Designing a minibinder against a DUF5667 domain

A protein surface that mixes carboxylates with exposed hydrophobic side chains poses a chemical problem: a binder must cover the greasy parts without stranding charges away from water. The site studied here, on a DUF5667 domain-containing protein from Candidatus Wolfebacteria, was such a surface, largely helical and rich in glutamate and aspartate. All structures and changes in binding came from computation on predicted interfaces, and none was measured.

Target sequence: MENFEKKKKQELGDYFIDAKGKVYDKHAKDWAQVEFENARNFIKKENEKLKKLDERLSAEEEFLANKVQFLMVGEFDAMKDEDVGDFVDEEKMKIKDAVLRIEAMREDLIDAKATYRAYGGEFPSLASAVDELLSRVSEALHEAEECAKDYEEEKTKVIIGEKKKTGNSRNN

Starting binder, 81 residues: SIIEVMKRQISEMTPEEKEEEKEKVEKKARKLIKKLAEEKGIDDPKELAKEVMKERRLRRMVIYLTLLTGNEDVLEELVSQ

This is the structural model for those sequences.
Amino acid sequence: MENFEKKKKQELGDYFIDAKGKVYDKHAKDWAQVEFENARNFIKKENEKLKKLDERLSAEEEFLANKVQFLMVGEFDAMKDEDVGDFVDEEKMKIKDAVLRIEAMREDLIDAKATYRAYGGEFPSLASAVDELLSRVSEALHEAEECAKDYEEEKTKVIIGEKKKTGNSRNN
Amino acid sequence: SIIEVMKRQISEMTPEEKEEEKEKVEKKARKLIKKLAEEKGIDDPKELAKEVMKERRLRRMVIYLTLLTGNEDVLEELVSQ
Repeated sequence: MENFEKKKKQELGDYFIDAKGKVYDKHAKDWAQVEFENARNFIKKENEKLKKLDERLSAEEEFLANKVQFLMVGEFDAMKDEDVGDFVDEEKMKIKDAVLRIEAMREDLIDAKATYRAYGGEFPSLASAVDELLSRVSEALHEAEECAKDYEEEKTKVIIGEKKKTGNSRNN
Repeated sequence: SIIEVMKRQISEMTPEEKEEEKEKVEKKARKLIKKLAEEKGIDDPKELAKEVMKERRLRRMVIYLTLLTGNEDVLEELVSQ
């Protein structure tokens, strides 16, 4: 019943040529509509994904800002020296955990960028949003590293200050 | 950026909250600057200002107070007593 030539004819039946040689695709309107809706749905879904990443990154940026605020006004010199060490170690661990979460976001953003690149630049607004978030990720990672160093520096100042006082006492 | 977060947090403060935060940070900064001046034997405000900006914690405080108050002379005022 069905043969190779009938199948070819069915595939070619999607196009017609009028007397002036103009080619018509009878299904082009419906196909273009499906492609438009698919692209629109993809953009919508990816924007929701990027919005969630933005919210996660904003939470980490807030967390780091609060760590910097405590670093500024924290009463390190009112703590016992042994308590300063433990406190700094705990704060550094919390900062390290934030770094791991931000690095996971970076991997998600790199994956998204690769996906949008595979579409040949058809989604420039998505690509721009990813680049913006990647820039913020890089900044947040740098700030986290600097913040951890600053906490360690305050611990070191307390230890060195104690050694100076103890050393001076020994000279007596 | 953390600076942009701080700017947003400041913009959400009432005038009373800003004044309380300013007083808290200024008091701590003056205490630390006094300690720094004593430790290094610095009497000249210009030299003290240089040392303040070398110390990361104090530099962060100067930047934060500048954002909080809009006052470009925060460093000069802190080192001048």

The binder's helix 1 lay along target residues 61 to 68, helix 2 reached target residues 69 to 77, and helix 4 spanned target Met72 and an acidic stretch from Glu146 to Glu154. Every substitution was made in the binder, and each trial was compared with the parent, the best design up to that point.

Trial 1. p.Arg56Gln + p.Met61Ile altered helix 4, where Arg56 formed salt bridges with target Glu146 and Asp150, and Met61 rested on target Met72. Affinity was expected to stay about the same, and the parent was kept. Gln56 lay against Asp150 without the salt bridges, while Ile61 still covered Met72. The ion pairs may have been worth little here, or the two changes offset each other.

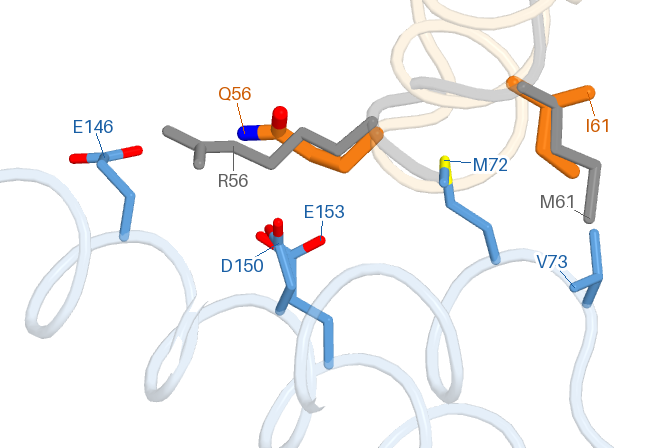
p.Arg56Gln + p.Met61Ile near target Met72, Glu146 and Asp150, with old side chains gray, new ones orange and target residues blue. These views use one predicted model apiece and draw its polar contacts as dashes; the discussion ignores those that don't recur across predictions.

Trial 2. p.Glu55Ser replaced a loop residue that paired with target Lys157 but sat near the like charges of target Glu153 and Glu154. By the model, binding was about equally likely, so the parent stood. Ser55 made no lasting contact, and binder Lys35 gained a salt bridge with target Asp77. Removing an attraction along with a repulsion plausibly evened out.

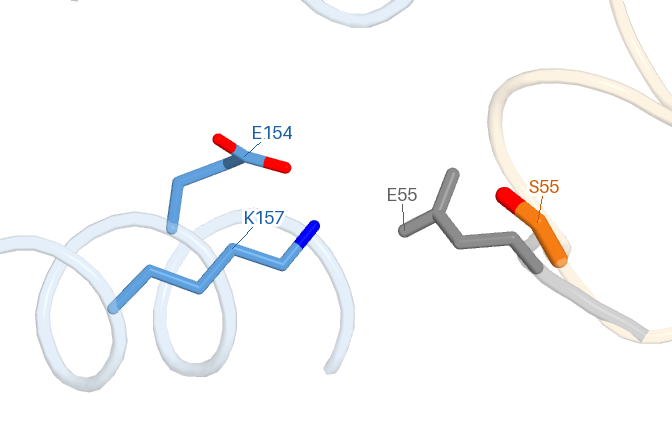
p.Glu55Ser beside target Glu154 and Lys157.

Trial 3. p.Arg60Tyr changed a helix 4 residue that lay across target Val68 and Met72 and paired with target Asp150. No real change in affinity was expected, and the substitution was dropped. Tyr60 kept the Val68 contact and hydrogen-bonded to target Glu143. Several contacts elsewhere formed or broke, suggesting an even exchange.

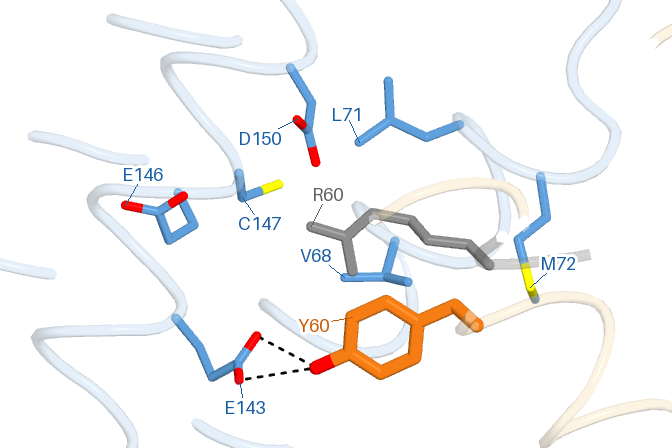
p.Arg60Tyr among target Val68, Met72, Glu143 and Asp150.

Trial 4. p.Val5Met lengthened a helix 1 side chain that nestled against target Glu61, Glu62 and Ala65. The substitution was expected to reduce affinity and was discarded. The complex could not be modelled reliably, so no new contacts could be read. A longer side chain may not have fitted where the helices came close.

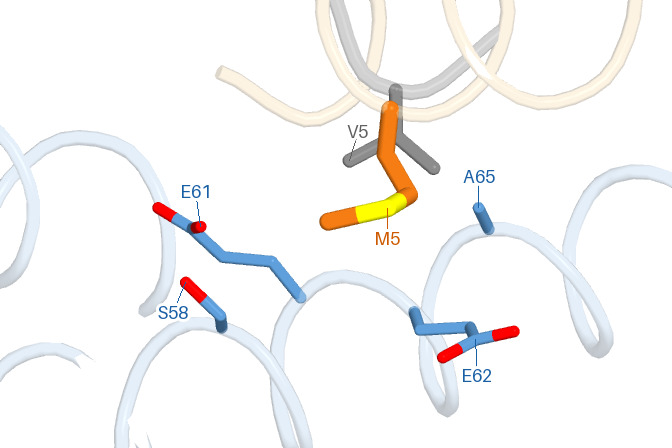
p.Val5Met facing target Glu61, Glu62 and Ala65.

Trial 5. p.Lys24Trp + p.Met61Lys replaced Lys24 in helix 2, which leaned on target Val73, and Met61, which covered target Met72. The model made this design far less likely to bind, and it was set aside. No dependable binding position emerged. Either a bulky ring beside Val73 or a charge against Met72 could have disturbed this hydrophobic patch; the trial did not separate them.

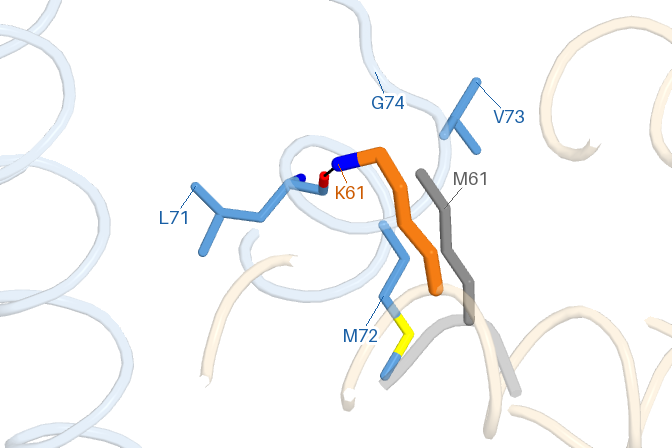
p.Met61Lys near target Leu71, Met72 and Val73.

Trial 6. p.Val5Gln put a polar side chain where valine met target Glu61, Glu62 and Ala65. Affinity was expected to fall, and valine stayed. The placement of the binder was again uncertain. Methionine and glutamine differ in polarity but both reach farther than valine, which suggested that compact shape mattered here.

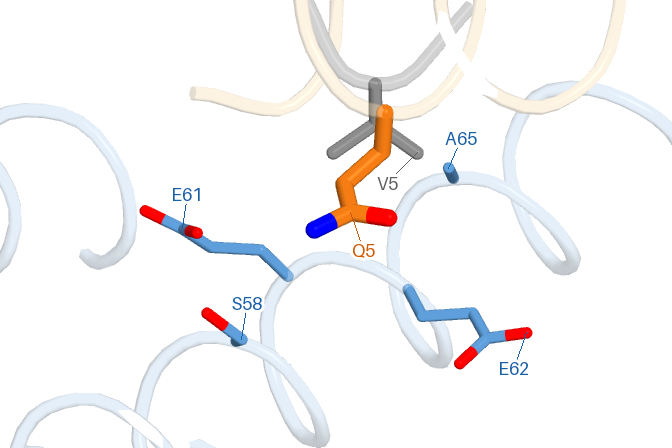
p.Val5Gln facing target Glu61, Glu62 and Ala65.

Trial 7. p.Lys28Arg exchanged one cation for another in helix 2, where lysine formed salt bridges with target Glu75 and Asp77. It was expected to enhance affinity greatly, and the design became the parent. The binder shifted, and Arg28 hydrogen-bonded to the backbone of target Leu71, lay on Met72 and paired with Glu154. Arginine's flat guanidinium group can donate hydrogen bonds in several directions, which probably let it tie two target helices together. Elsewhere, binder Val25 gained contact with Met72, while binder Arg57 gave up its own bond to Leu71.

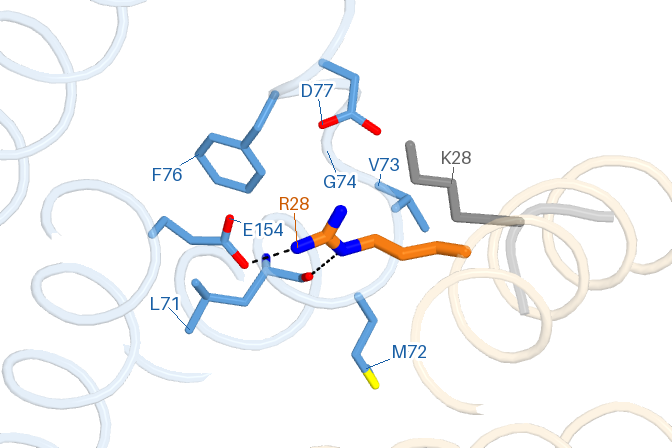
p.Lys28Arg among target Leu71, Met72, Asp77 and Glu154.

Trial 8. p.Arg56His replaced the arginine that lay on target Glu146 and paired with it and Asp150. The variant was less likely to bind, by the model, and was not kept. His56 still touched Glu146 but offered only hydrogen bonds, to target Glu143 and Asp150, and binder Arg28 came near the like charge of target Lys157. Histidine is mostly neutral, so lost charge may have mattered in this parent, although trial 1 showed that the same loss did not always carry a net cost.

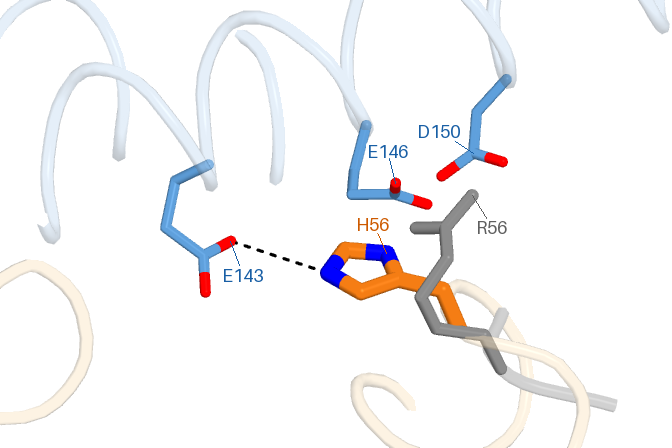
p.Arg56His beside target Glu143, Glu146 and Asp150.

Trial 9. p.Ile2Val + p.Arg56His again replaced the partner of target Glu146 and Asp150, and shortened Ile2 in helix 1, which touched target Glu61, Leu64, Ala65 and Glu143. The pair was expected to reduce affinity, leaving the parent in place. Val2 reached only Ala65 and Glu143, while His56 touched Glu146 and hydrogen-bonded to Glu143. Given trial 8, the histidine could have been enough to explain the decline.

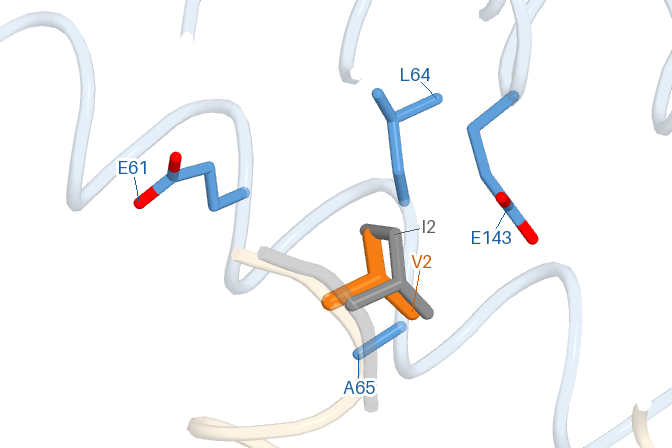
p.Ile2Val near target Glu61, Leu64, Ala65 and Glu143.

Trial 10. p.Ile2Leu + p.Lys35Ile reshaped the side chain against target Glu61, Leu64, Ala65 and Glu143, and replaced a helix 2 lysine with no stable partner. Expected affinity hardly moved, and neither change was retained. Leu2 kept only Ala65 and Glu143, whereas Ile35 reached Ile159 in a target loop. Packing gained in one place may have offset packing lost in another.

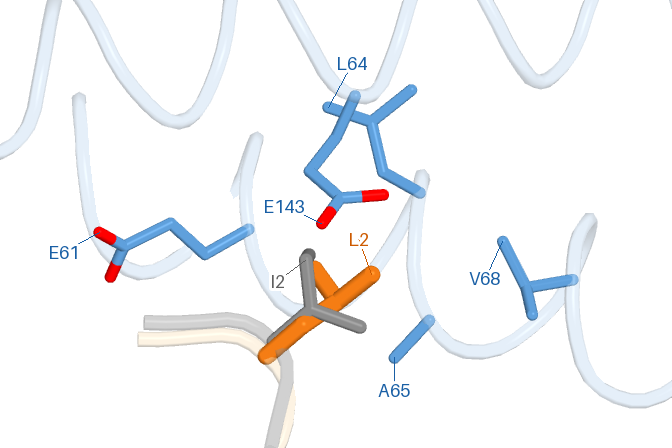
p.Ile2Leu near target Leu64, Ala65, Val68 and Glu143.

Trial 11. p.Met6Leu + p.Gln9Arg altered helix 1, where Met6 touched target Val68 and Gln9 hydrogen-bonded to target Glu62 and Asn66. By the model, the design was more likely to bind, and it became the parent. Arg9 formed a salt bridge with Glu62 and hydrogen bonds to its backbone, to Asn66 and to target Gln69. Leu6 only grazed target Ala65 and Met72, while binder Ile2 picked up Val68. The arginine's network was the likelier cause, but neither substitution was tested alone.

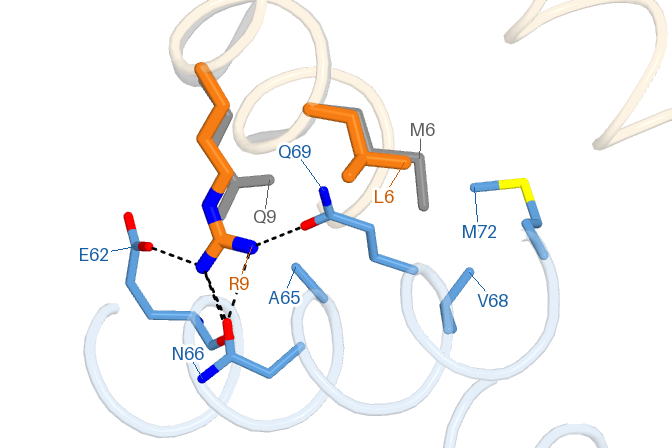
p.Met6Leu + p.Gln9Arg along target Glu62, Ala65, Asn66, Val68 and Gln69.

Trial 12. p.Arg57Leu removed a helix 4 charge that lay on target Asp150 and paired with Glu153 and Glu154. The chance of binding was essentially unchanged in the model, and the parent remained. Leu57 settled against target Leu71, and binder Arg56 took over Glu153. Hydrophobic contact and a neighbouring cation apparently compensated.

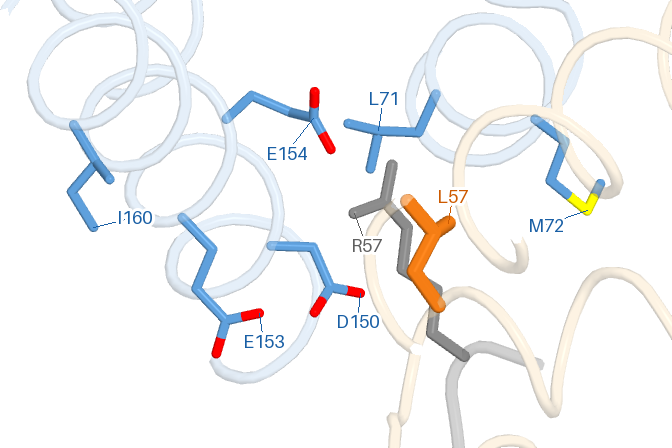
p.Arg57Leu among target Leu71, Asp150, Glu153 and Glu154.

Trial 13. p.Ile2Val + p.Ile10Ala trimmed two helix 1 residues: Ile2 touched target Glu61, Leu64, Ala65, Val68 and Glu143, while Ile10 had no steady partner on the target. Lower affinity was expected, so both were discarded. Val2 kept the same neighbours and Ala10 gained none, leaving the decline unexplained by contacts.

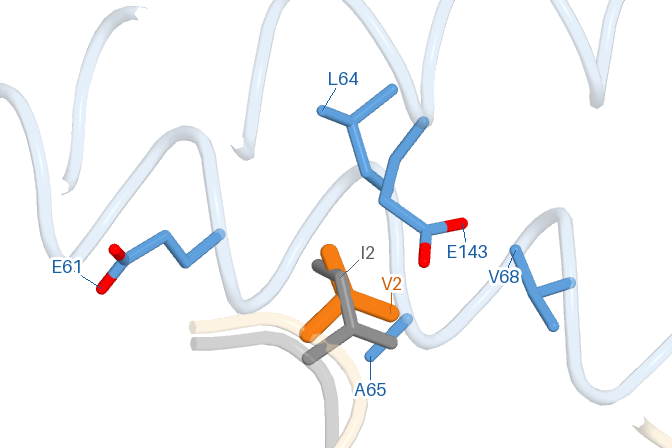
p.Ile2Val against target Glu61, Leu64, Ala65, Val68 and Glu143.

Trial 14. p.Glu4Arg reversed a helix 1 charge that made no persistent contact with the target. This was expected to reduce affinity and was not carried forward. Arg4 found no partner either, and binder Arg56 lost a hydrogen bond to the backbone of target Glu146. The contacts gave no clear cause.

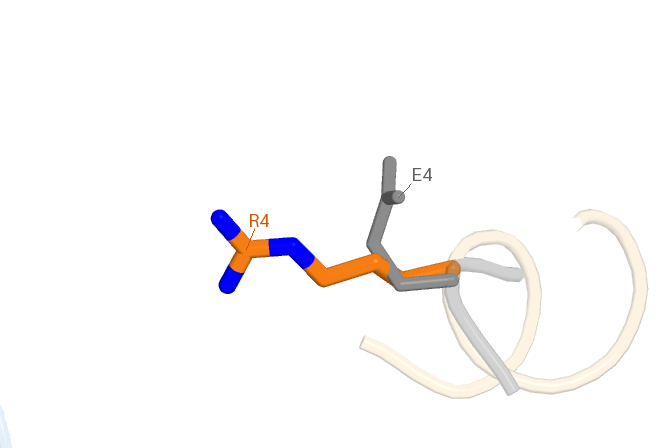
p.Glu4Arg, with no target residue close enough to be drawn.

Trial 15. p.Arg56His + p.Arg57Leu replaced the arginines paired with target Glu146 and Asp150, and with Glu153 and Glu154, respectively. The model found binding about as likely as before, and the parent was retained. His56 touched Glu146 and hydrogen-bonded to Asp150, Leu57 met target Leu71, and binder Tyr64 bonded to target Gln69. Set beside trial 8, this suggested that the cost of histidine depended on its surroundings.

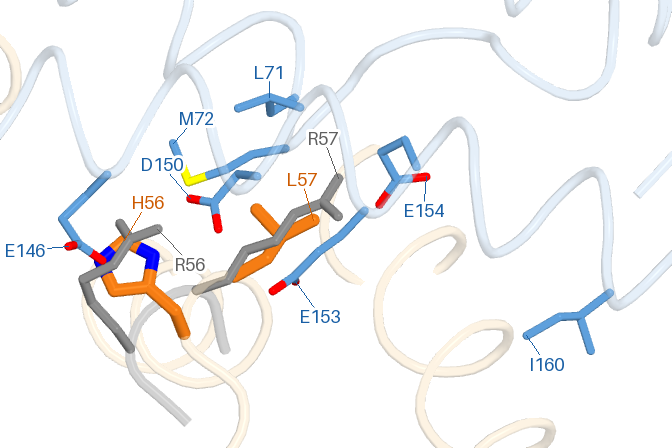
p.Arg56His + p.Arg57Leu near target Leu71, Glu146, Asp150, Glu153 and Glu154.

Trial 16. p.Arg9Met + p.Glu55Gln replaced the arginine bonded to target Glu62, Asn66 and Gln69, and the loop residue now resting on target Ile160. Together they were expected to reduce affinity, and the parent held. Met9 merely touched Gln69, and binder Ser1 lost its backbone hydrogen bond to target Glu61. Since Gln55 still met Ile160, the missing arginine network was the more plausible cause.

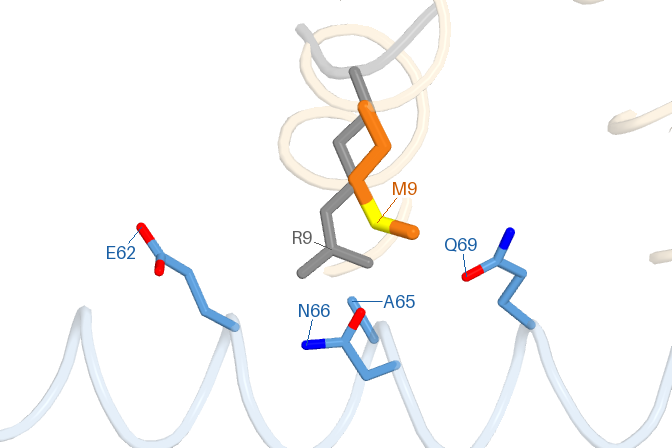
p.Arg9Met beside target Glu62, Asn66 and Gln69.

Trial 17. p.Ile2Val alone shortened the side chain against target Glu61, Leu64, Ala65, Val68 and Glu143. It was expected to leave affinity much as it was, and isoleucine stayed. Val2 preserved those contacts. This pointed to p.Ile10Ala, alone or in combination, as the liability in trial 13, perhaps through loosened packing within the binder.

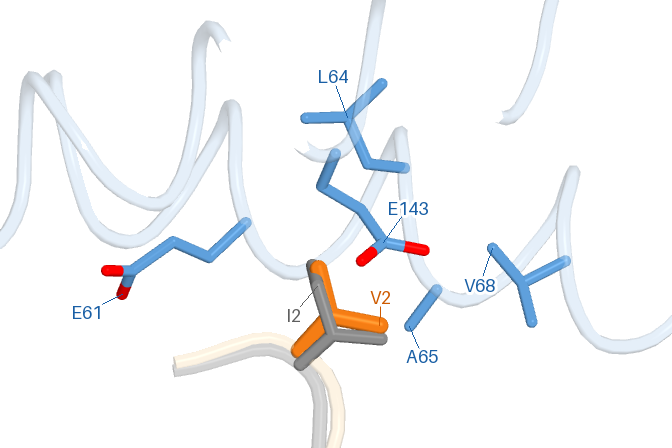
p.Ile2Val among target Glu61, Leu64, Ala65, Val68 and Glu143.

The best design was that of trial 11, carrying p.Met6Leu + p.Gln9Arg + p.Lys28Arg. Its interface was modelled with confidence, and it was far more likely to bind than the starting design, by the model.

Final binder: SIIEVLKRRISEMTPEEKEEEKEKVEKRARKLIKKLAEEKGIDDPKELAKEVMKERRLRRMVIYLTLLTGNEDVLEELVSQ

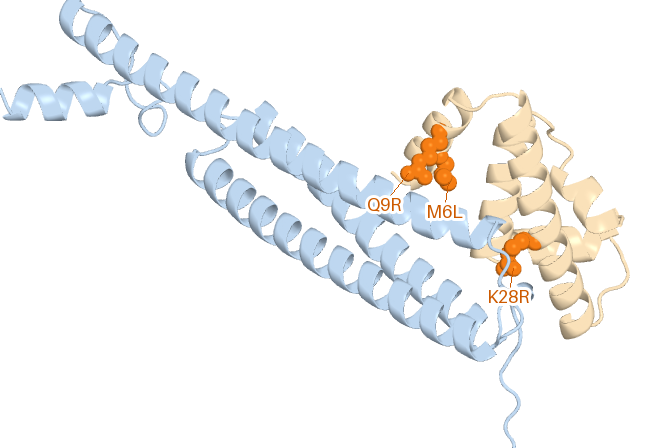
The whole final complex, with the target pale blue, the binder pale orange and side chains that differ from the start as orange spheres.

Against this target, the predictions favored arginines placed to make several kinds of contact at once. The clearest was binder Arg28, which joined target Leu71, Met72, Phe76 and Glu154; binder Arg9, against target Glu62, Asn66 and Gln69, was probably another. They also favored compact valine at position 5 and tolerated valine or isoleucine at position 2. Binder Val25, Met61 and Tyr64 gave target Met72 hydrophobic cover. Binder positions 55, 57 and 60 accepted uncharged replacements without gain, while arginine was the safer choice at 56.

The changes to avoid were longer side chains at position 5, the combination of Trp24 and Lys61 over the hydrophobic patch, and probably methionine at 9 or alanine at 10. Although the target was acidic, positive charge added at position 4, where it found no partner, was expected to reduce affinity.